The target is an N-acetyltransferase domain-containing protein from Streptococcus: MIDQLSKYYSCRILTEKDIPSILSLYESNPLYFQHCPPEPNFATVKEDMLCLPEGKAKADKFFVGFWNGSDLVAVMDFVYAYPDEETVFIGLFMVDQAYQRKGIGSHIVTEALAYFAKNFRKARLAYVKGNPQSQHFWEKQGFKSIGCEVKQELYTVVIAEQSLED

The starting design is a 79-residue minibinder: MRITTRRLRFRGREVVVELNSGSNPDEPRYMIIYLDGDEVVVRRNLSREEAEELRRILEDEGRLRLLLSYYLVFLKRYF

Modelled complex:
Amino acid sequence: MIDQLSKYYSCRILTEKDIPSILSLYESNPLYFQHCPPEPNFATVKEDMLCLPEGKAKADKFFVGFWNGSDLVAVMDFVYAYPDEETVFIGLFMVDQAYQRKGIGSHIVTEALAYFAKNFRKARLAYVKGNPQSQHFWEKQGFKSIGCEVKQELYTVVIAEQSLED
Amino acid sequence: MRITTRRLRFRGREVVVELNSGSNPDEPRYMIIYLDGDEVVVRRNLSREEAEELRRILEDEGRLRLLLSYYLVFLKRYF
């Protein structure tokens, strides 16, 4: 039940009518897209919302908004049981610039990981190598590199993981 | 050393997967994926269990293609 993902924010799956809000949130994070081009637009947001890994169904993918009233505070994209049955893969986490540097991102991730722990043994993600803000954020959340690097055209990502078991 | 290598065409490109699953505890265990001759994925410090599972995946064409979709399509983010 996605509405149980956070006790402090209203959580729901985002749909096409939310794209203007999602795009505004993306645009509030220009440094992210400098590390991960291209610049955001309506089509790239829609692609992010709809993209399914091979072998997964729509029911396995979640593109979720965290709301404070009418304000979209954060977005989290994740896929259940990917790349294996024990893992949830977090594909994107982004906080609106107005809510950054207030511990809100850390709080949201903490709640999400506790929720994921009910059904998954690990959480996995990728962050851009050489982006110290991303690396510091995820390491502070307890993620550690698994020794895996994947070269993109303009950057390299590090795969990081956290056990969700006590 | 226990090295398993697979060479195949994937989405119109040549892929080589090299897995060293090790034959004793002291040996490094790793996987490297090459795309058209370029090293694009390196996964070091595999546990014995991880390396053995990867070895089984490399022997199953369908599972190998899903593994390549993970590393080369999903993680490379050509969306």

The site has two parts. The binder's fourth strand pairs with the backbone of target Gly147, Glu149 and Lys151, while its second helix covers a largely nonpolar patch that includes target Pro53, Tyr82, Pro83 and Phe89. All structures and outcomes here are computed, not measured. Each trial makes substitutions in the best binder so far, called the parent sequence, and is compared with it.

What happens with Val40→Asn and Arg43→Met in the strand, plus Phe74→Val and Lys76→Thr in the helix?

Prediction: The variant scores far below the parent sequence. Binder Phe74 originally rests against target Pro53, Tyr82 and Phe89, a space valine may underfill. The variant cannot be placed reliably, however, so its contacts are unknown.

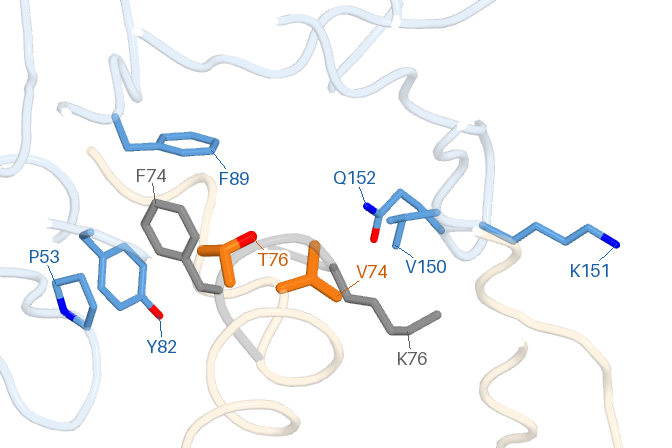
Phe74→Val and Lys76→Thr, overlaid on the parent pose near target Tyr82, Phe89 and Gln152, with old side chains gray, new ones orange and target residues blue. Throughout, dashed lines are the polar contacts of just the one model drawn; some don't hold up in repeat predictions, and the text doesn't count them.

How about Val41→Leu, Leu66→Asn, Lys76→Tyr and, in the tail after the helix, Phe79→Tyr?

Prediction: This set underperforms badly in silico. The original residues touch target Val150, Glu54, Gln152 and Cys51, respectively. No dependable arrangement emerges for the variant, leaving the cause open.

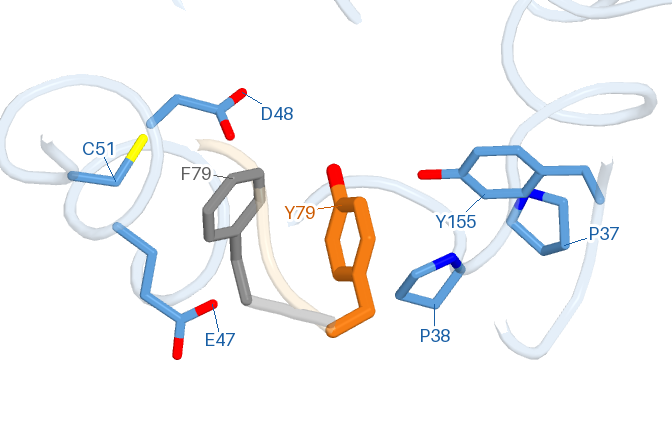
Phe79→Tyr near target Asp48, Cys51 and Tyr155.

What if Arg43→Met is paired with Tyr70→Glu in the helix?

Prediction: The pair scores far below the parent sequence. Methionine keeps the contact with target Cys148. Glutamate turns tyrosine's hydrogen bond with target Arg124 into a salt bridge but loses target Phe89, suggesting that a charge pair cannot replace a ring on this patch.

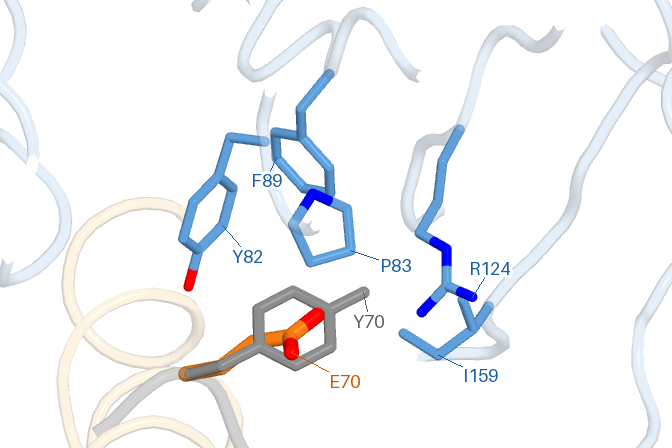
Tyr70→Glu beside target Tyr82, Phe89 and Arg124.

How does the helix respond to Leu66→Lys and Leu75→Phe?

Prediction: The design underperforms in silico. Binder position 66 leaves target Glu54. The phenylalanine retains leucine's nonpolar partners and adds target Ala126, but its backbone no longer bonds to target Gln152. The bulkier ring may unseat the end of the helix.

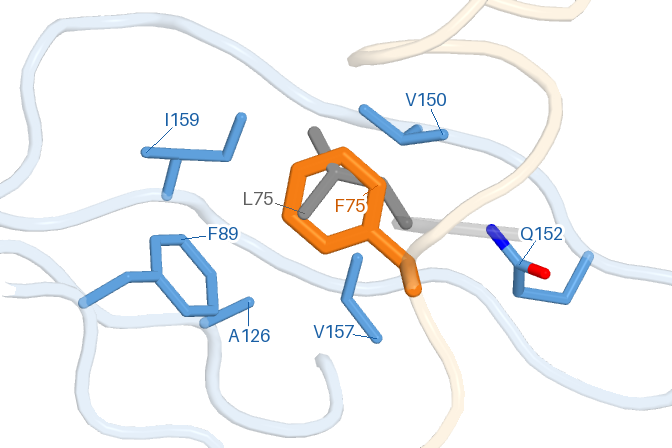
Leu75→Phe among target Phe89, Ala126, Val150 and Ile159.

What follows from Arg43→Trp in the strand and Tyr78→Arg in the tail?

Prediction: The variant scores above the parent sequence and replaces it. Binder Arg43 sits near the likewise positive target Arg124. Tryptophan removes that likely repulsion, spreads across target Ile146, Gly147 and Cys148, and hydrogen-bonds to the Ile146 backbone. Binder Arg78 forms a salt bridge with target Asp48, where tyrosine has no stable partner. Either substitution could supply the gain.

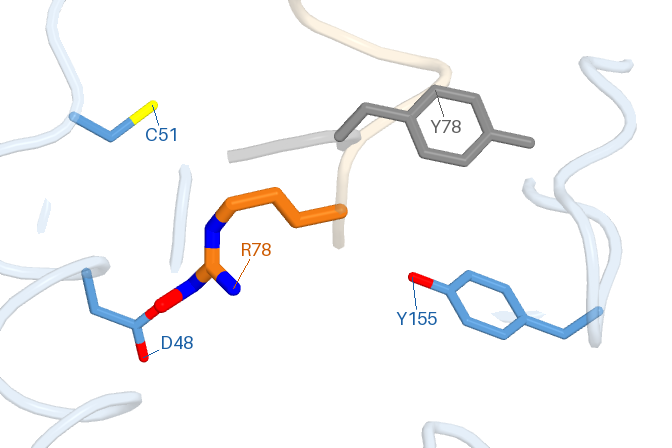
Tyr78→Arg near target Asp48, with the old binder overlaid on the new pose.

Where do Val42→Tyr, Leu66→Ala, Arg78→Val and Phe79→Tyr take this new parent sequence?

Prediction: The result scores far below it. Strand pairing at binder position 42 survives, but valine cannot keep the salt bridge to target Asp48. Binder position 79 trades a backbone bond with target Tyr155 for contact with target Tyr32. The binder shifts, perhaps because its tail has lost a tether.

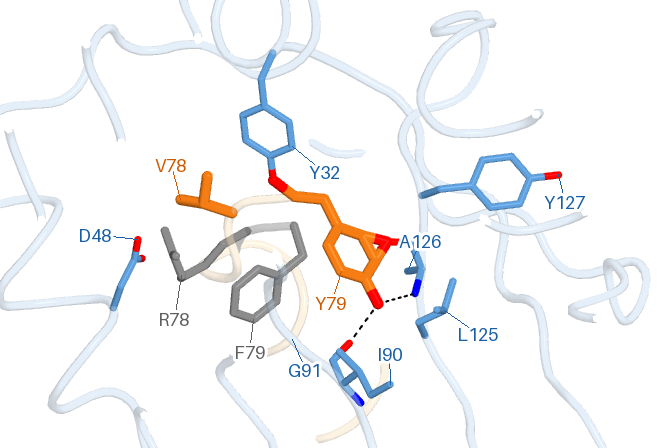
Phe79→Tyr and Arg78→Val near target Tyr32, Asp48 and Gly91.

What do Trp43→Thr and Arg78→Leu do together?

Prediction: In silico, they underperform by a wide margin. Threonine reaches only target Cys148, giving up tryptophan's broad coverage and hydrogen bond. Leucine finds target Phe89 in place of the salt bridge. Both recent additions go at once, so their contributions remain entangled.

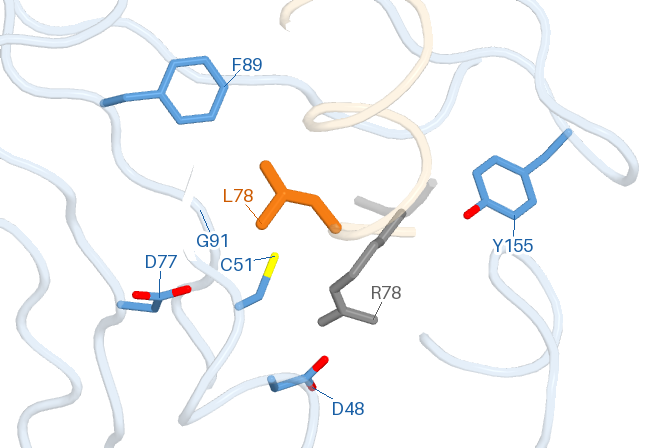
Arg78→Leu with target Asp48 and Phe89.

What comes of Tyr70→His, Tyr71→Asp and Leu75→Val in the helix, with Arg77→Lys in the tail?

Prediction: This variant scores far below the parent sequence. Binder positions 70 and 75 both lose target Phe89, and aspartate largely abandons tyrosine's packing against target Cys148 and Val150. The binder moves and its Lys77 pairs with target Asp48, apparently too little to offset a depleted nonpolar face.

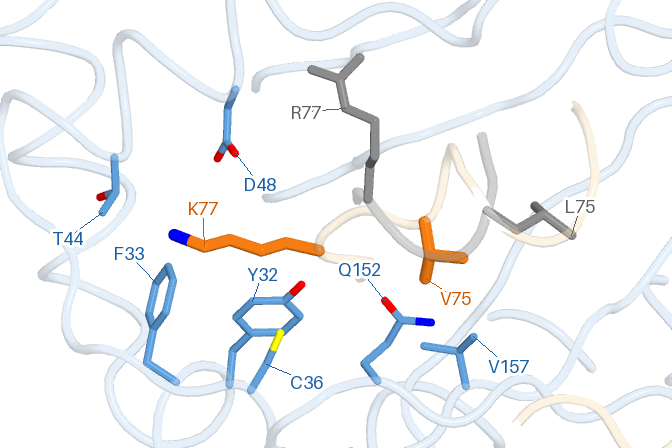
Arg77→Lys and Leu75→Val near target Asp48 and Gln152, with the old binder overlaid on the new pose.

And Leu66→Phe, Phe74→Ser, Arg77→Glu and Arg78→Met?

Prediction: The combination underperforms heavily in silico. Serine hydrogen-bonds to target Tyr82 and the Glu54 backbone but loses target Phe89. Methionine touches that ring while giving up the salt bridge, and binder Leu75 loses target Gln152 and Ile159. The new polar bonds seem poor compensation.

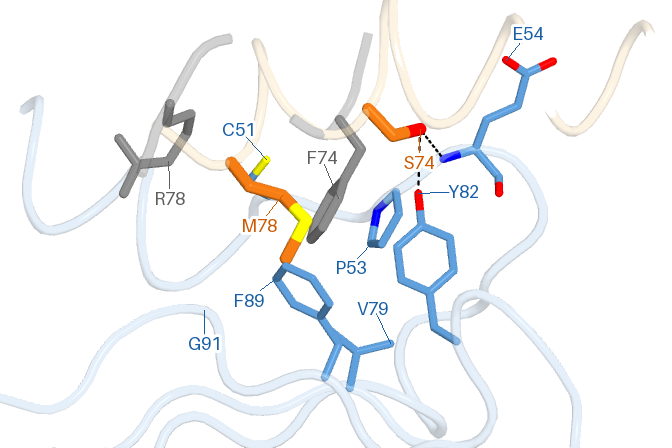
Arg78→Met and Phe74→Ser near target Glu54, Tyr82 and Phe89.

What should we expect from Arg44→Thr in the strand and Phe74→Val?

Prediction: The pair scores far below the parent sequence. Threonine preserves the backbone bond to target Gly147. Valine merely grazes target Tyr82, whereas phenylalanine fits against it and target Pro53 and Phe89. The missing ring is the likelier cause, although this trial does not isolate it.

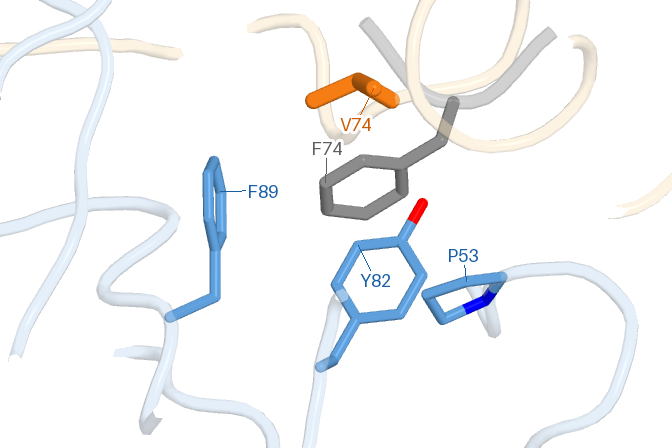
Phe74→Val facing target Pro53, Tyr82 and Phe89.

How do Trp43→Val, Lys76→Thr, Arg77→Thr and Phe79→Met fare?

Prediction: They underperform greatly in silico. The binder repositions, and its tail finds new partners, including target Ala126, Phe93 and Trp138. Meanwhile, valine keeps only target Cys148, and binder Tyr70 leaves target Tyr82 and Phe89. Tail contacts appear unable to repay losses at the center.

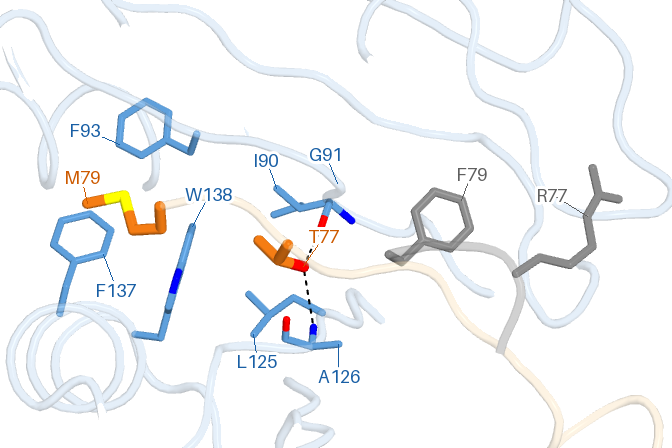
Phe79→Met and Arg77→Thr near target Phe93, Ala126 and Trp138, with the old binder overlaid on the new pose.

What is the effect of Tyr71→Met and Phe79→Ser?

Prediction: The variant scores about level with the parent sequence, which stays. Methionine holds target Cys148 but loses Val150, and the backbone bond from binder position 79 moves from target Tyr155 to Tyr32. Neither original ring seems indispensable.

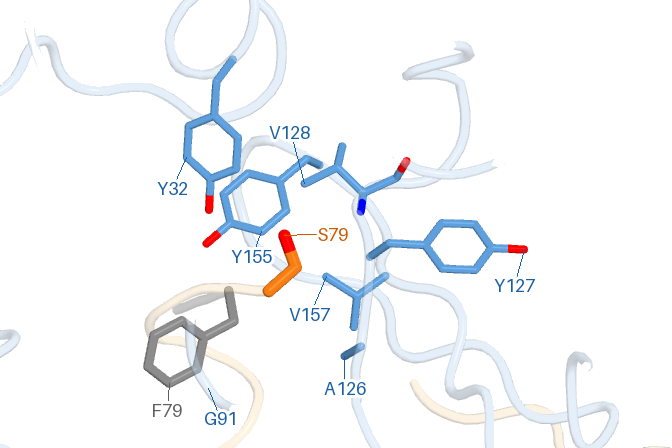
Phe79→Ser near target Tyr32 and Tyr155.

What about Tyr70→Ile with Arg77→Gly?

Prediction: This pair scores below the parent sequence. Isoleucine keeps target Pro83 but loses Tyr82, Phe89 and the hydrogen bond to Arg124, while glycine removes only glancing contacts. Nonpolar character alone is probably insufficient at binder position 70.

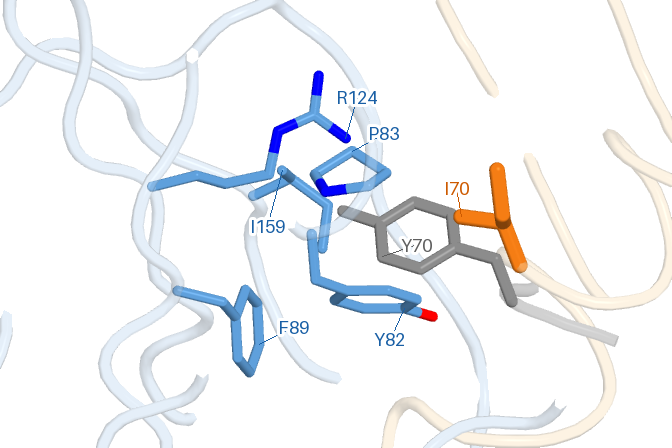
Tyr70→Ile beside target Tyr82, Pro83 and Arg124.

How do Tyr71→Phe and Phe79→Ala compare with the parent sequence?

Prediction: They outperform it in silico, and both are carried forward. Phenylalanine still lies against target Cys148 and Val150, while alanine loses the backbone bond to target Tyr155 and only brushes the surface. Binder Arg77 gains a salt bridge to target Asp48. Dropping a hydroxyl may suit the nonpolar neighbors, or a smaller terminal residue may let the tail settle.

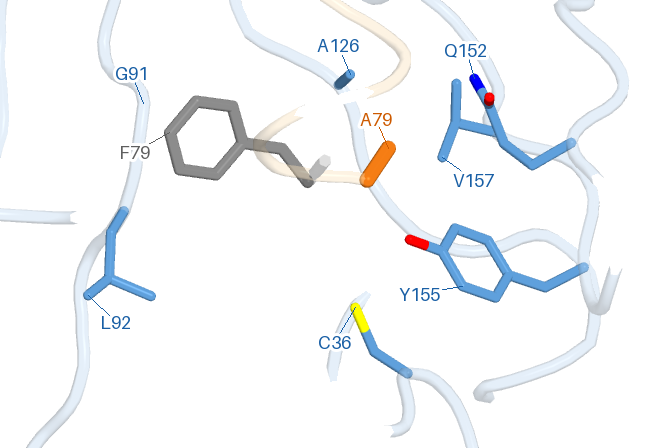
Phe79→Ala near target Cys36, Tyr155 and Val157.

What changes with Val42→Tyr and Phe74→Trp?

Prediction: The design roughly ties with the parent sequence, and neither substitution is kept. Binder position 42 maintains its backbone bond to target Glu149. Tryptophan retains phenylalanine's partners and adds target Cys51, Leu52 and Val79, so a larger ring seems to fit without evident benefit.

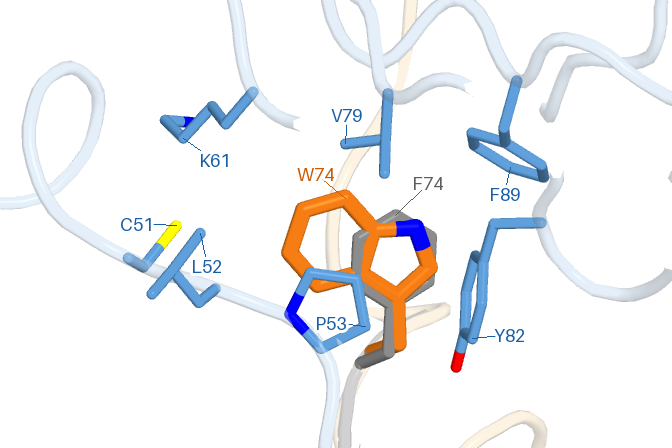
Phe74→Trp among target Leu52, Pro53, Tyr82 and Phe89.

What results from Asp38→Glu in the strand, Glu50→Ile in the first helix, and Ser69→Ala and Lys76→Gly in the second?

Prediction: The variant scores above the parent sequence, and all four are kept. The longer glutamate reaches target Lys151, making a salt bridge that aspartate lacks. Alanine stays against target Glu54 without serine's hydrogen bond, glycine only skims target Gln152, and binder position 50 has no lasting contact either way. The new bridge plausibly helps, though binder Arg77 loses its own, and no substitution can be credited alone.

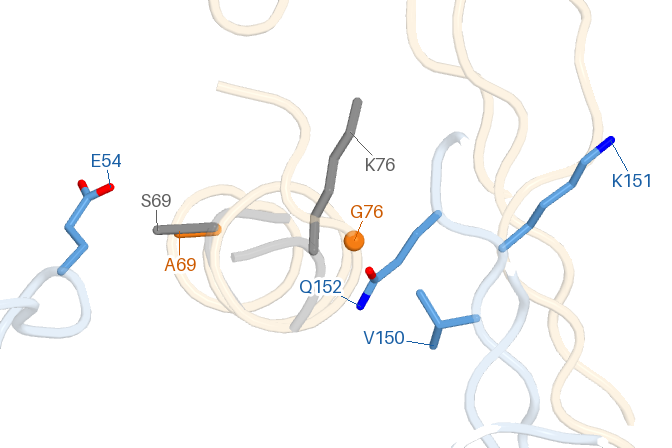
Lys76→Gly and Ser69→Ala near target Glu54, Lys151 and Gln152.

This design is the overall best, scoring far above the start with a confidently predicted interface: MRITTRRLRFRGREVVVELNSGSNPDEPRYMIIYLDGEEVVVWRNLSREIAEELRRILEDEGRLRLLLAYFLVFLGRRA

It carries Asp38→Glu, Arg43→Trp, Glu50→Ile, Ser69→Ala, Tyr71→Phe, Lys76→Gly, Tyr78→Arg and Phe79→Ala.

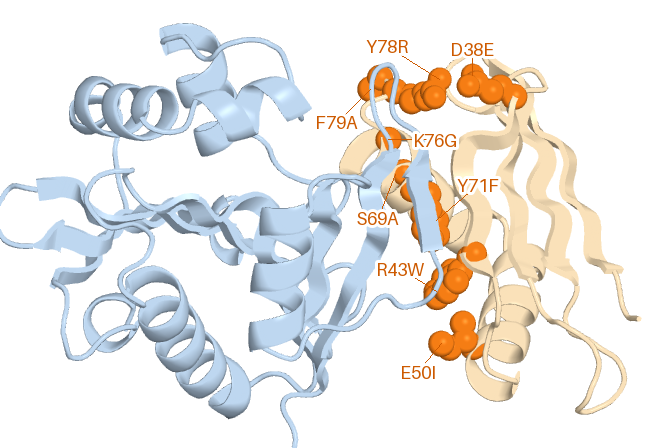
The final complex, with the target pale blue, the binder pale orange and side chains that differ from the start as orange spheres.

So what does this target want? The predictions favor a strand that pairs through the backbone at binder positions 40, 42 and 44. Alongside it, they favor tryptophan at 43, covering target Ile146 to Cys148, and an acidic side chain at 38 long enough to reach target Lys151.

On the binder's helix, they favor tyrosine at 70, a large aromatic at 74 and leucine at 75, all gathered around target Phe89, with a nonpolar residue at 71. Small residues are accepted at 69, 76 and 79. Arginine at 78 accompanies every improvement, although it ends up bonded to the backbone of target Lys151 rather than to Asp48.

Because substitutions always come in groups, these preferences are inferences. The predictions disfavor designs that shrink binder positions 43 or 74, replace the tyrosine at 70, or gain tail contacts at the expense of this central packing.